Reading substitutions in a minibinder against a Rieske domain-containing protein

The starting design is an 80-residue minibinder that lays two helices against a Rieske domain-containing protein from Marinifilaceae. All structures and binding effects described here come from computation, not measurement.

Target sequence: MKINKSNLQYFFLFLLFNTTFCSCSKDTNVDEIIPYSYVKGTIYLDFYSELNSVGNALYFDEIGASTGYNGHGFIVVRTSTSQFVVFDASCTHDPESEEHLEIDGTYAKCPVCESKFSLLTGGWPFNNSVAEYQLKEYRSSYSSGNNTLSVSN

Starting design: VSIKKILKIIRIIYAKSFYNQFMKEMKEEKKDFTRFYNKLLKKGKYSKKQKEKLKKIYDKAMKRFDEEEEEMRKAYLAAV

Predicted complex (target, then binder):
């Protein structure tokens, strides 16, 4: 990475503003309805060519040793060439159901309440869904060197 | 003792330490990758043709890992 005088100045300003932005989002409501369950694992993307295209999503019944909340599994979405998002596949209206979200193109659909969640824009319900909360998201980190996705919370 | 000889010794020690760490991390990565592949084969209900495709993906990635190790070995030997 080349750093010059103007880039260094914007880097420091960026750091200063980051501390204020971290304080703006508090009390996510989805954590009240989908409690913490431990998640730690690695996905070796060489085996999942469906995820090579930006905008594509794939269902995983487990990541590492975890099967997600109530065993619902996960939805993994490639959001850019270097970024992914990982959602718990639990409907935020029916999190205690035995059913998990099903991928339908660019959204996920609950087979119980038919709520639809936008996979490319943060997992928010749309189109008059009865669900009121966005999908639970797990931290993920992509490594292009070995084509892996680390997932944790 | 000349300063150039001391700097060469420091360079060699540093190169050896970096090389040993790289090879250790690569060994663990290959091991974890192989474990993932074996689990994928056991869990999945794949046809014979699908298993052959998965094996080709595995072999290609392992070849890439082996090539990275060889390139690092060559770079280390050139530095010492």
């Amino acid at each position: 990475m080349k750093i010059n005088k103007s880039n260094l100045q914007y880097f420091f300003l960026f750091l200063l503003f980051n501390t204020t932005f971290c304080s703006c989002s508090k009390d996510t409501n989805v954590d009240e309805i989908i409690p913490y369950s431990y998640v730690k694992g690695t996905i070796y993307l060489d085996f999942y060519s469906e995820l090579n295209s930006v905008g594509n999503a794939l269902y995983f019944d487990e990541i590492g040793a975890s099967t997600g909340y109530n065993g619902h599994g996960f939805i993994v979405v490639r959001t850019s060439t270097s970024q992914f998002v990982v959602f718990d596949a639990s409907c935020t209206h029916d999190p205690e159901s035995e059913e998990h979200l099903e991928i339908d193109g660019t959204y996920a659909k609950c087979p119980v309440c038919e709520s639809k969640f936008s996979l490319l824009t943060g997992g928010w319900p749309f189109n008059n869904s009865v669900a009121e909360y966005q999908l639970k998201e797990y931290r993920s980190s992509y490594s292009s060197g070995n084509n892996t996705l680390s997932v944790s919370n | 003792v000349s300063i150039k000889k001391i700097l060469k010794i420091i360079r060699i020690i540093y190169a050896k330490s970096f090389y040993n760490q790289f090879m250790k991390e690569m060994k663990e990565e290959k091991k974890d990758f192989t474990r993932f592949y074996n689990k994928l084969l056991k869990k999945g209900k794949y046809s014979k043709k699908q298993k052959e495709k998965l094996k080709k993906i595995y072999d290609k990635a392992m070849k890439r890992f082996d090539e990275e190790e060889e390139e690092m070995r060559k770079a280390y030997l050139a530095a010492v």

From the first helix, Phe33, Phe36, Tyr37 and Leu40 cover an aromatic patch formed by the target's Tyr44, Phe47 and Tyr48. Lys39 forms a salt bridge with target Glu62, Lys43 with Asp61 and Glu62, and Glu29 hydrogen-bonds to target Asn146. From the second helix, Ile57 rests against target Asp46 and Phe47, and Arg64 pairs with Asp46. Each design is compared with the current lead, initially this one.

Does K43N help or harm predicted binding?

Result: It harms it. Lys43, on the first helix, bridges the acidic loop residues Asp61 and Glu62 of the target. Asparagine is shorter and uncharged, and the model cannot place this design with confidence, probably because those salt bridges are lost.

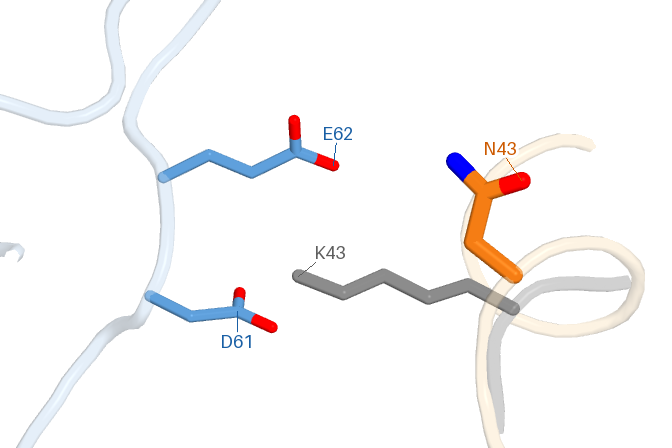
K43N beside target Asp61 and Glu62, with the old side chain gray, the new one orange and target residues blue. Each close-up shows one of several predicted models, with close polar atoms joined by dashes; only those that persist from model to model count as bonds in the text.

In which direction does K43A move predicted binding?

Result: Downward. Alanine offers neither reach nor charge to target Asp61 and Glu62, and the placement is again uncertain. A polar and a nonpolar replacement both fall short, suggesting that lysine's long, positive side chain matters.

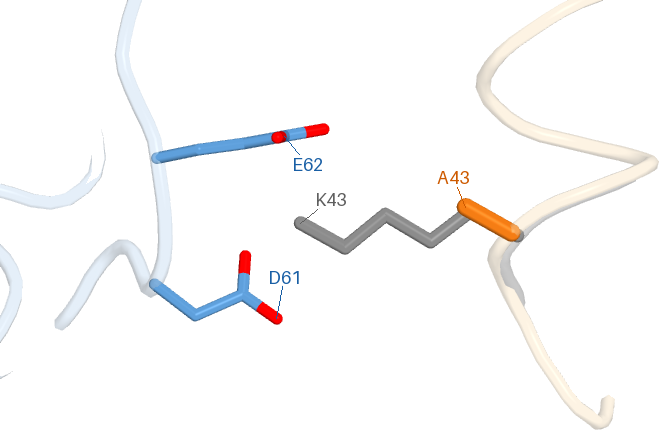
K43A beside target Asp61 and Glu62.

Should Y58N be avoided?

Result: No, it boosts predicted binding, and this design becomes the current lead. Position 58, on the second helix, only grazes target Phe47 with either side chain. Binder Phe36 gains a contact with target Ile43, so the benefit may be indirect.

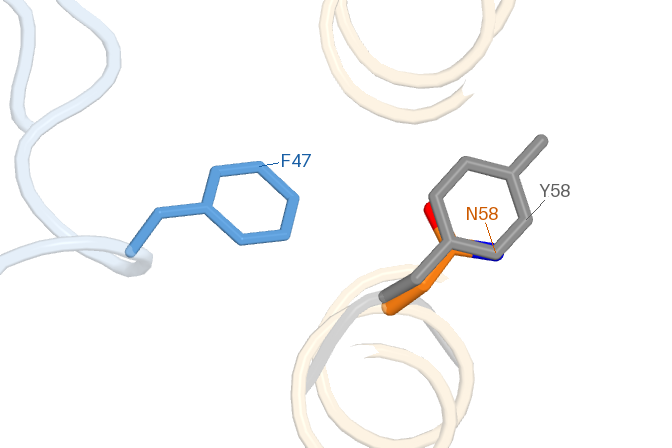
Y58N near target Phe47.

Does Y37L improve or worsen predicted binding?

Result: It worsens it greatly. Tyr37, on the first helix, lies against target Phe47, and with leucine no reliable arrangement emerges. Leucine is hydrophobic but lacks the broad, flat ring that seems to suit this contact.

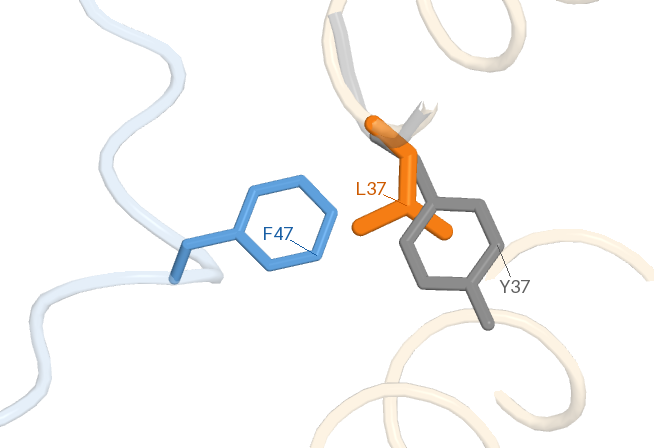
Y37L laid onto the earlier design's pose, with target Phe47.

Should Y37G go into affinity maturation?

Result: No; predicted binding falls sharply. Glycine removes the side chain that meets target Phe47 and tends to destabilize helices. The model again settles on no dependable pose, consistent with a need for tyrosine's ring.

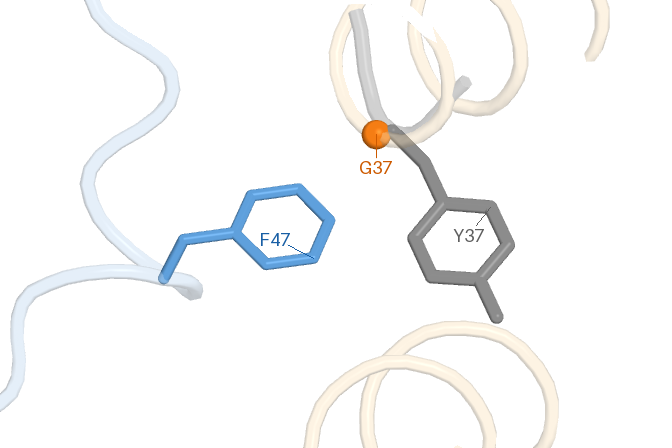
Y37G laid onto the earlier design's pose, with target Phe47.

Is F33N expected to help or harm binding?

Result: It is expected to harm it severely. In the current lead, Phe33 on the first helix touches target Tyr44, Asp46 and Phe47. Small, polar asparagine is probably a poor partner for the two rings, and the design cannot be placed reliably.

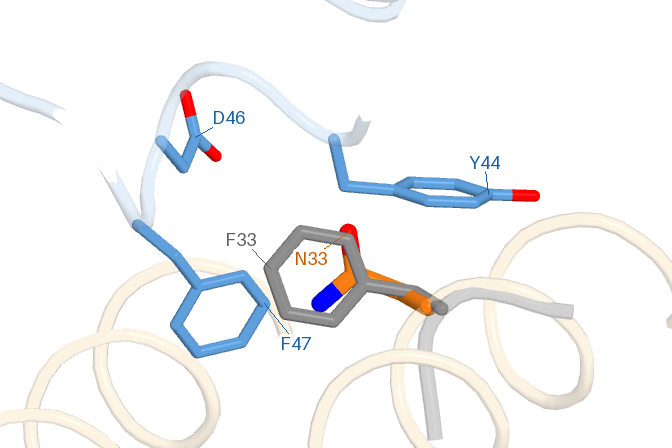
F33N laid onto the earlier design's pose, with target Tyr44, Asp46 and Phe47.

Which way does predicted binding go with I57L?

Result: Downward. Ile57 fits against target Asp46 and Phe47 in the target's short helix, whereas the leucine design has no trustworthy pose. The two side chains are equal in size but branch differently, so shape seems to count here.

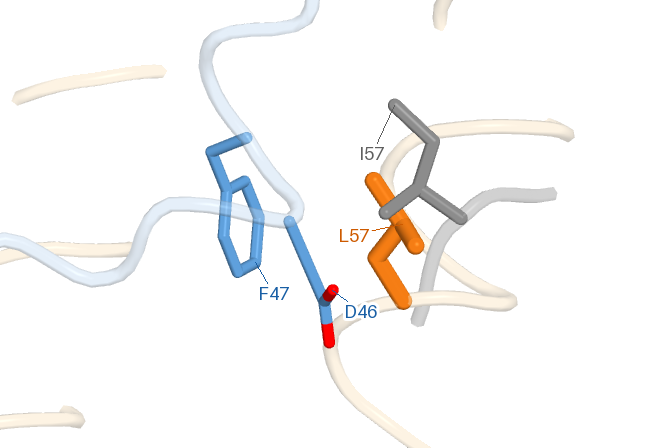
I57L beside target Asp46 and Phe47.

Should F33Y+R64L be avoided?

Result: Yes, predicted binding drops steeply. Tyrosine adds a hydroxyl to the ring that meets target Tyr44, Asp46 and Phe47, while leucine removes the charge that pairs with Asp46. The pose becomes uncertain, and this design cannot tell us which substitution is responsible.

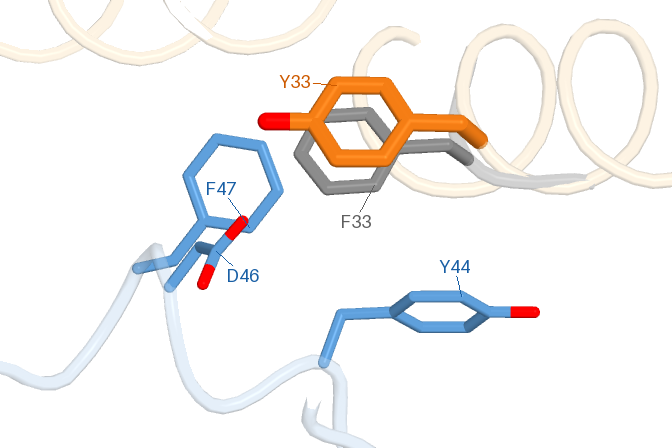
F33Y laid onto the earlier design's pose, with target Tyr44, Asp46 and Phe47.

Does L40W make predicted binding better or worse?

Result: Worse. Leu40, on the first helix, sits against target Phe47. With tryptophan the binder adopts a different pose, in which position 40 makes no lasting contact with the target. The double ring may be too bulky for leucine's place.

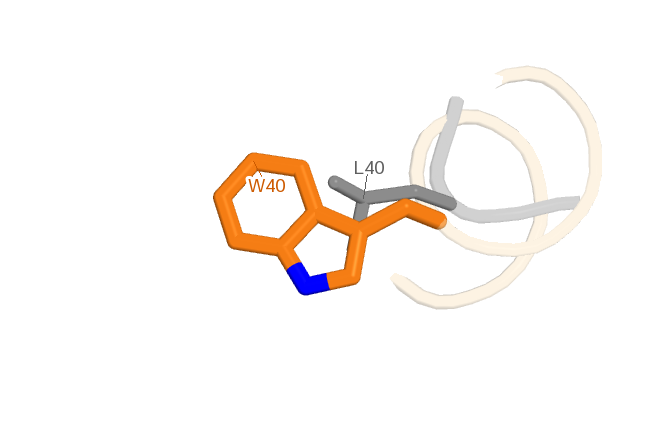
L40W with the old binder laid onto the new pose, where no target residue is close enough to draw.

Does K43H belong in affinity maturation?

Result: No; it is predicted to undermine binding badly. Lys43 in the current lead pairs with target Asp61 and Glu62 and also lies against Glu62. Histidine is shorter and mostly uncharged at neutral pH, and like asparagine and alanine it leaves the pose in doubt.

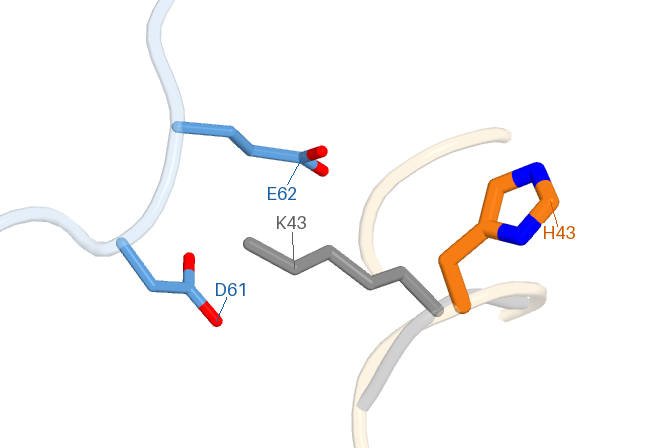
K43H laid onto the earlier design's pose, with target Asp61 and Glu62.

Does F33L help or harm binding in the model?

Result: It helps, and this design, which keeps Y58N, becomes the current lead. Leu33 retains contact with target Tyr44 and Phe47, gives up Asp46 and adds a backbone hydrogen bond to Tyr44. The pose shifts: binder Asp32 now touches and hydrogen-bonds to Tyr44, and binder Leu54 reaches Phe47. Binder Phe36 loses target Ile43, and Lys43 no longer lies against Glu62, though their salt bridge remains. A smaller side chain that stays hydrophobic, unlike asparagine, may let the helix settle better against Tyr44.

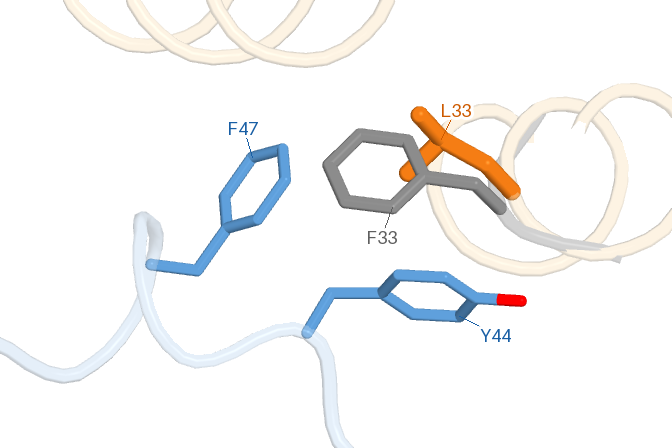
F33L with the old binder laid onto the new pose, beside target Tyr44 and Phe47.

In which direction does F36H shift predicted binding?

Result: Downward. Like Phe36, histidine reaches from the first helix to target Tyr44, Phe47 and Tyr48, and it even adds a hydrogen bond to Tyr48. That bond may not repay the cost of burying a more polar ring among aromatic residues.

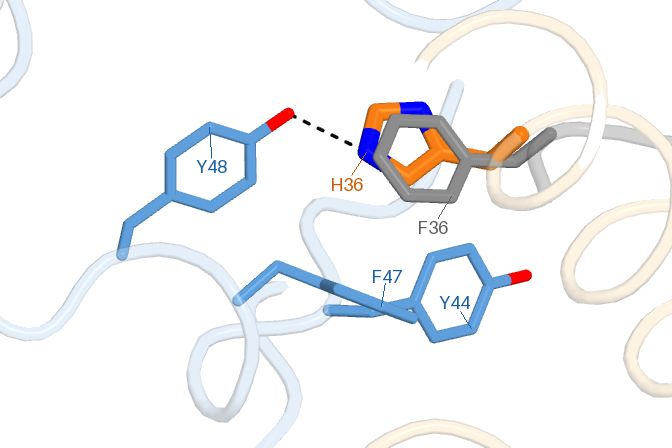
F36H among target Tyr44, Phe47 and Tyr48.

Is R64Q a substitution to avoid?

Result: Yes, predicted binding drops a long way. Arg64 forms a salt bridge with target Asp46 and leans on Asn146 in a target loop. Glutamine can hydrogen-bond but is shorter and neutral, and the model finds no convincing placement, which points to a need for charge and reach.

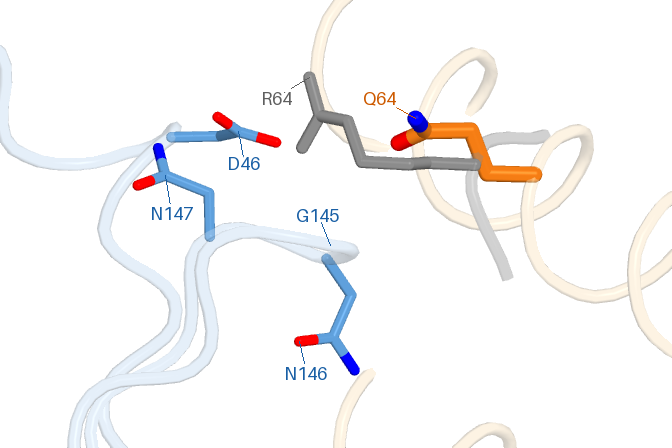
R64Q near target Asp46, Gly145, Asn146 and Asn147.

Does R64L on its own improve or worsen predicted binding?

Result: It worsens it greatly. The binder takes another pose, and Leu64 holds no stable contact in place of arginine's with target Asp46 and Asn146. Losing the salt bridge plausibly explains both this and the glutamine outcome, and may have contributed to that of F33Y+R64L.

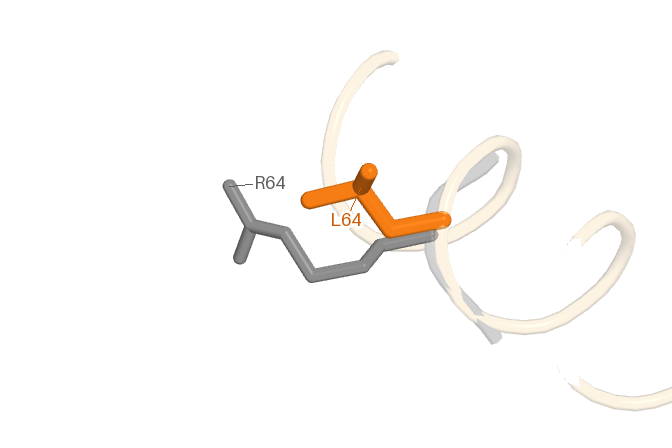
R64L with the old binder laid onto the new pose, where no target residue is close enough to draw.

Should F65Q+M72W go into affinity maturation?

Result: No; the pair is predicted to weaken binding. On the second helix, Phe65 rests against target Asn146, which glutamine merely brushes, while position 72 has no persistent target contact before or after. Binder Glu29 regains a hydrogen bond to Asn146, but Leu54 loses target Phe47. Removing the ring is a plausible cause, though neither substitution is tested alone.

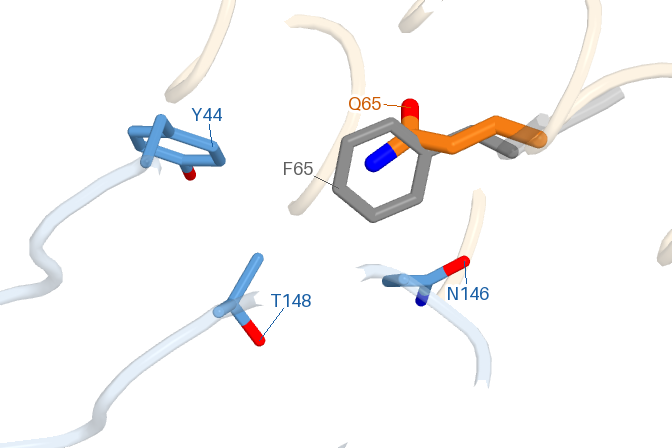
F65Q near target Tyr44, Asn146 and Thr148.

Does R11W+N58Y help or harm predicted binding?

Result: It helps, and this design becomes the current lead, keeping F33L and restoring the original Tyr58. Position 11, on the first helix, makes no consistent target contact as arginine or tryptophan, and position 58 still only skims target Phe47. Binder Arg64 gains contact with target Asn147, while Leu33 loses Phe47. These contacts do not clearly explain the gain, and neither substitution can take the credit alone.

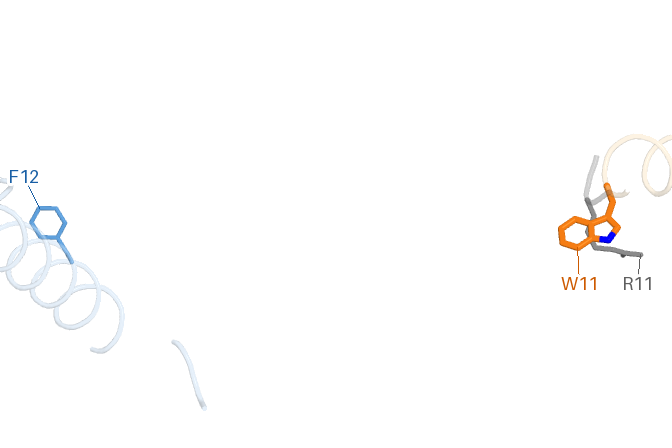
R11W near target Phe12.

Which way does L40F move predicted binding?

Result: Sharply downward. Phe40 keeps leucine's contact with target Phe47 and adds Tyr48, but binder Arg64 loses target Asn147. As with tryptophan, a larger ring may disturb how the helices sit, even though here it touches more of the target.

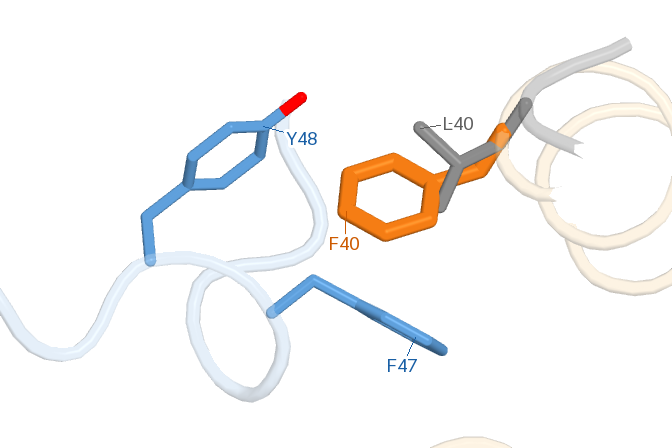
L40F beside target Phe47 and Tyr48.

The best design overall is the one produced by R11W+N58Y. With position 58 restored, it differs from the start by R11W+F33L. Its predicted binding is far better than the starting design's, and its interface is modelled with confidence.

Final design: VSIKKILKIIWIIYAKSFYNQFMKEMKEEKKDLTRFYNKLLKKGKYSKKQKEKLKKIYDKAMKRFDEEEEEMRKAYLAAV

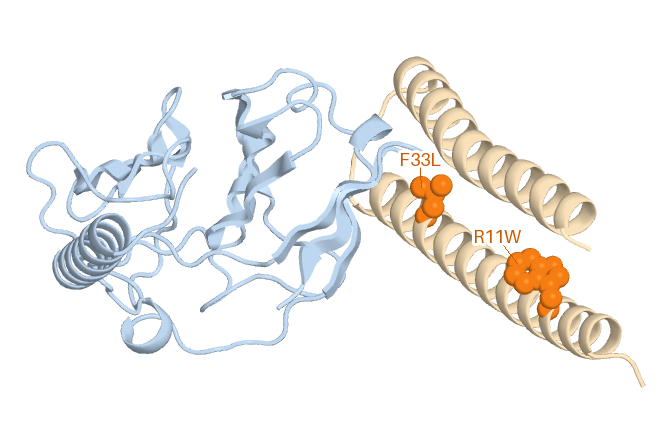
The final complex, with the target pale blue, the binder pale orange and side chains that differ from the start as orange spheres.

The predictions favor a closely fitted hydrophobic surface over the target's Tyr44, Phe47 and Tyr48. On the binder, that means phenylalanine at 36, tyrosine at 37, leucine at 40 and isoleucine at 57, with Leu54 also meeting target Phe47. Leucine is preferred at 33, where its backbone and the neighboring Asp32 hydrogen-bond to target Tyr44.

Around this core, they favor long, positive side chains facing the target's acids: Lys43 for Asp61 and Glu62, and Arg64 for Asp46. Binder Lys39 also pairs with Glu62, and binder Phe65 and Glu68 meet target Asn146, though none of these three is varied alone.

The predictions argue against removing the charge at binder positions 43 or 64, putting polar residues at 33 or 36, losing the ring at 37, changing the branching at 57 or placing a large aromatic at 40. An added contact or hydrogen bond is not enough by itself to improve predicted binding.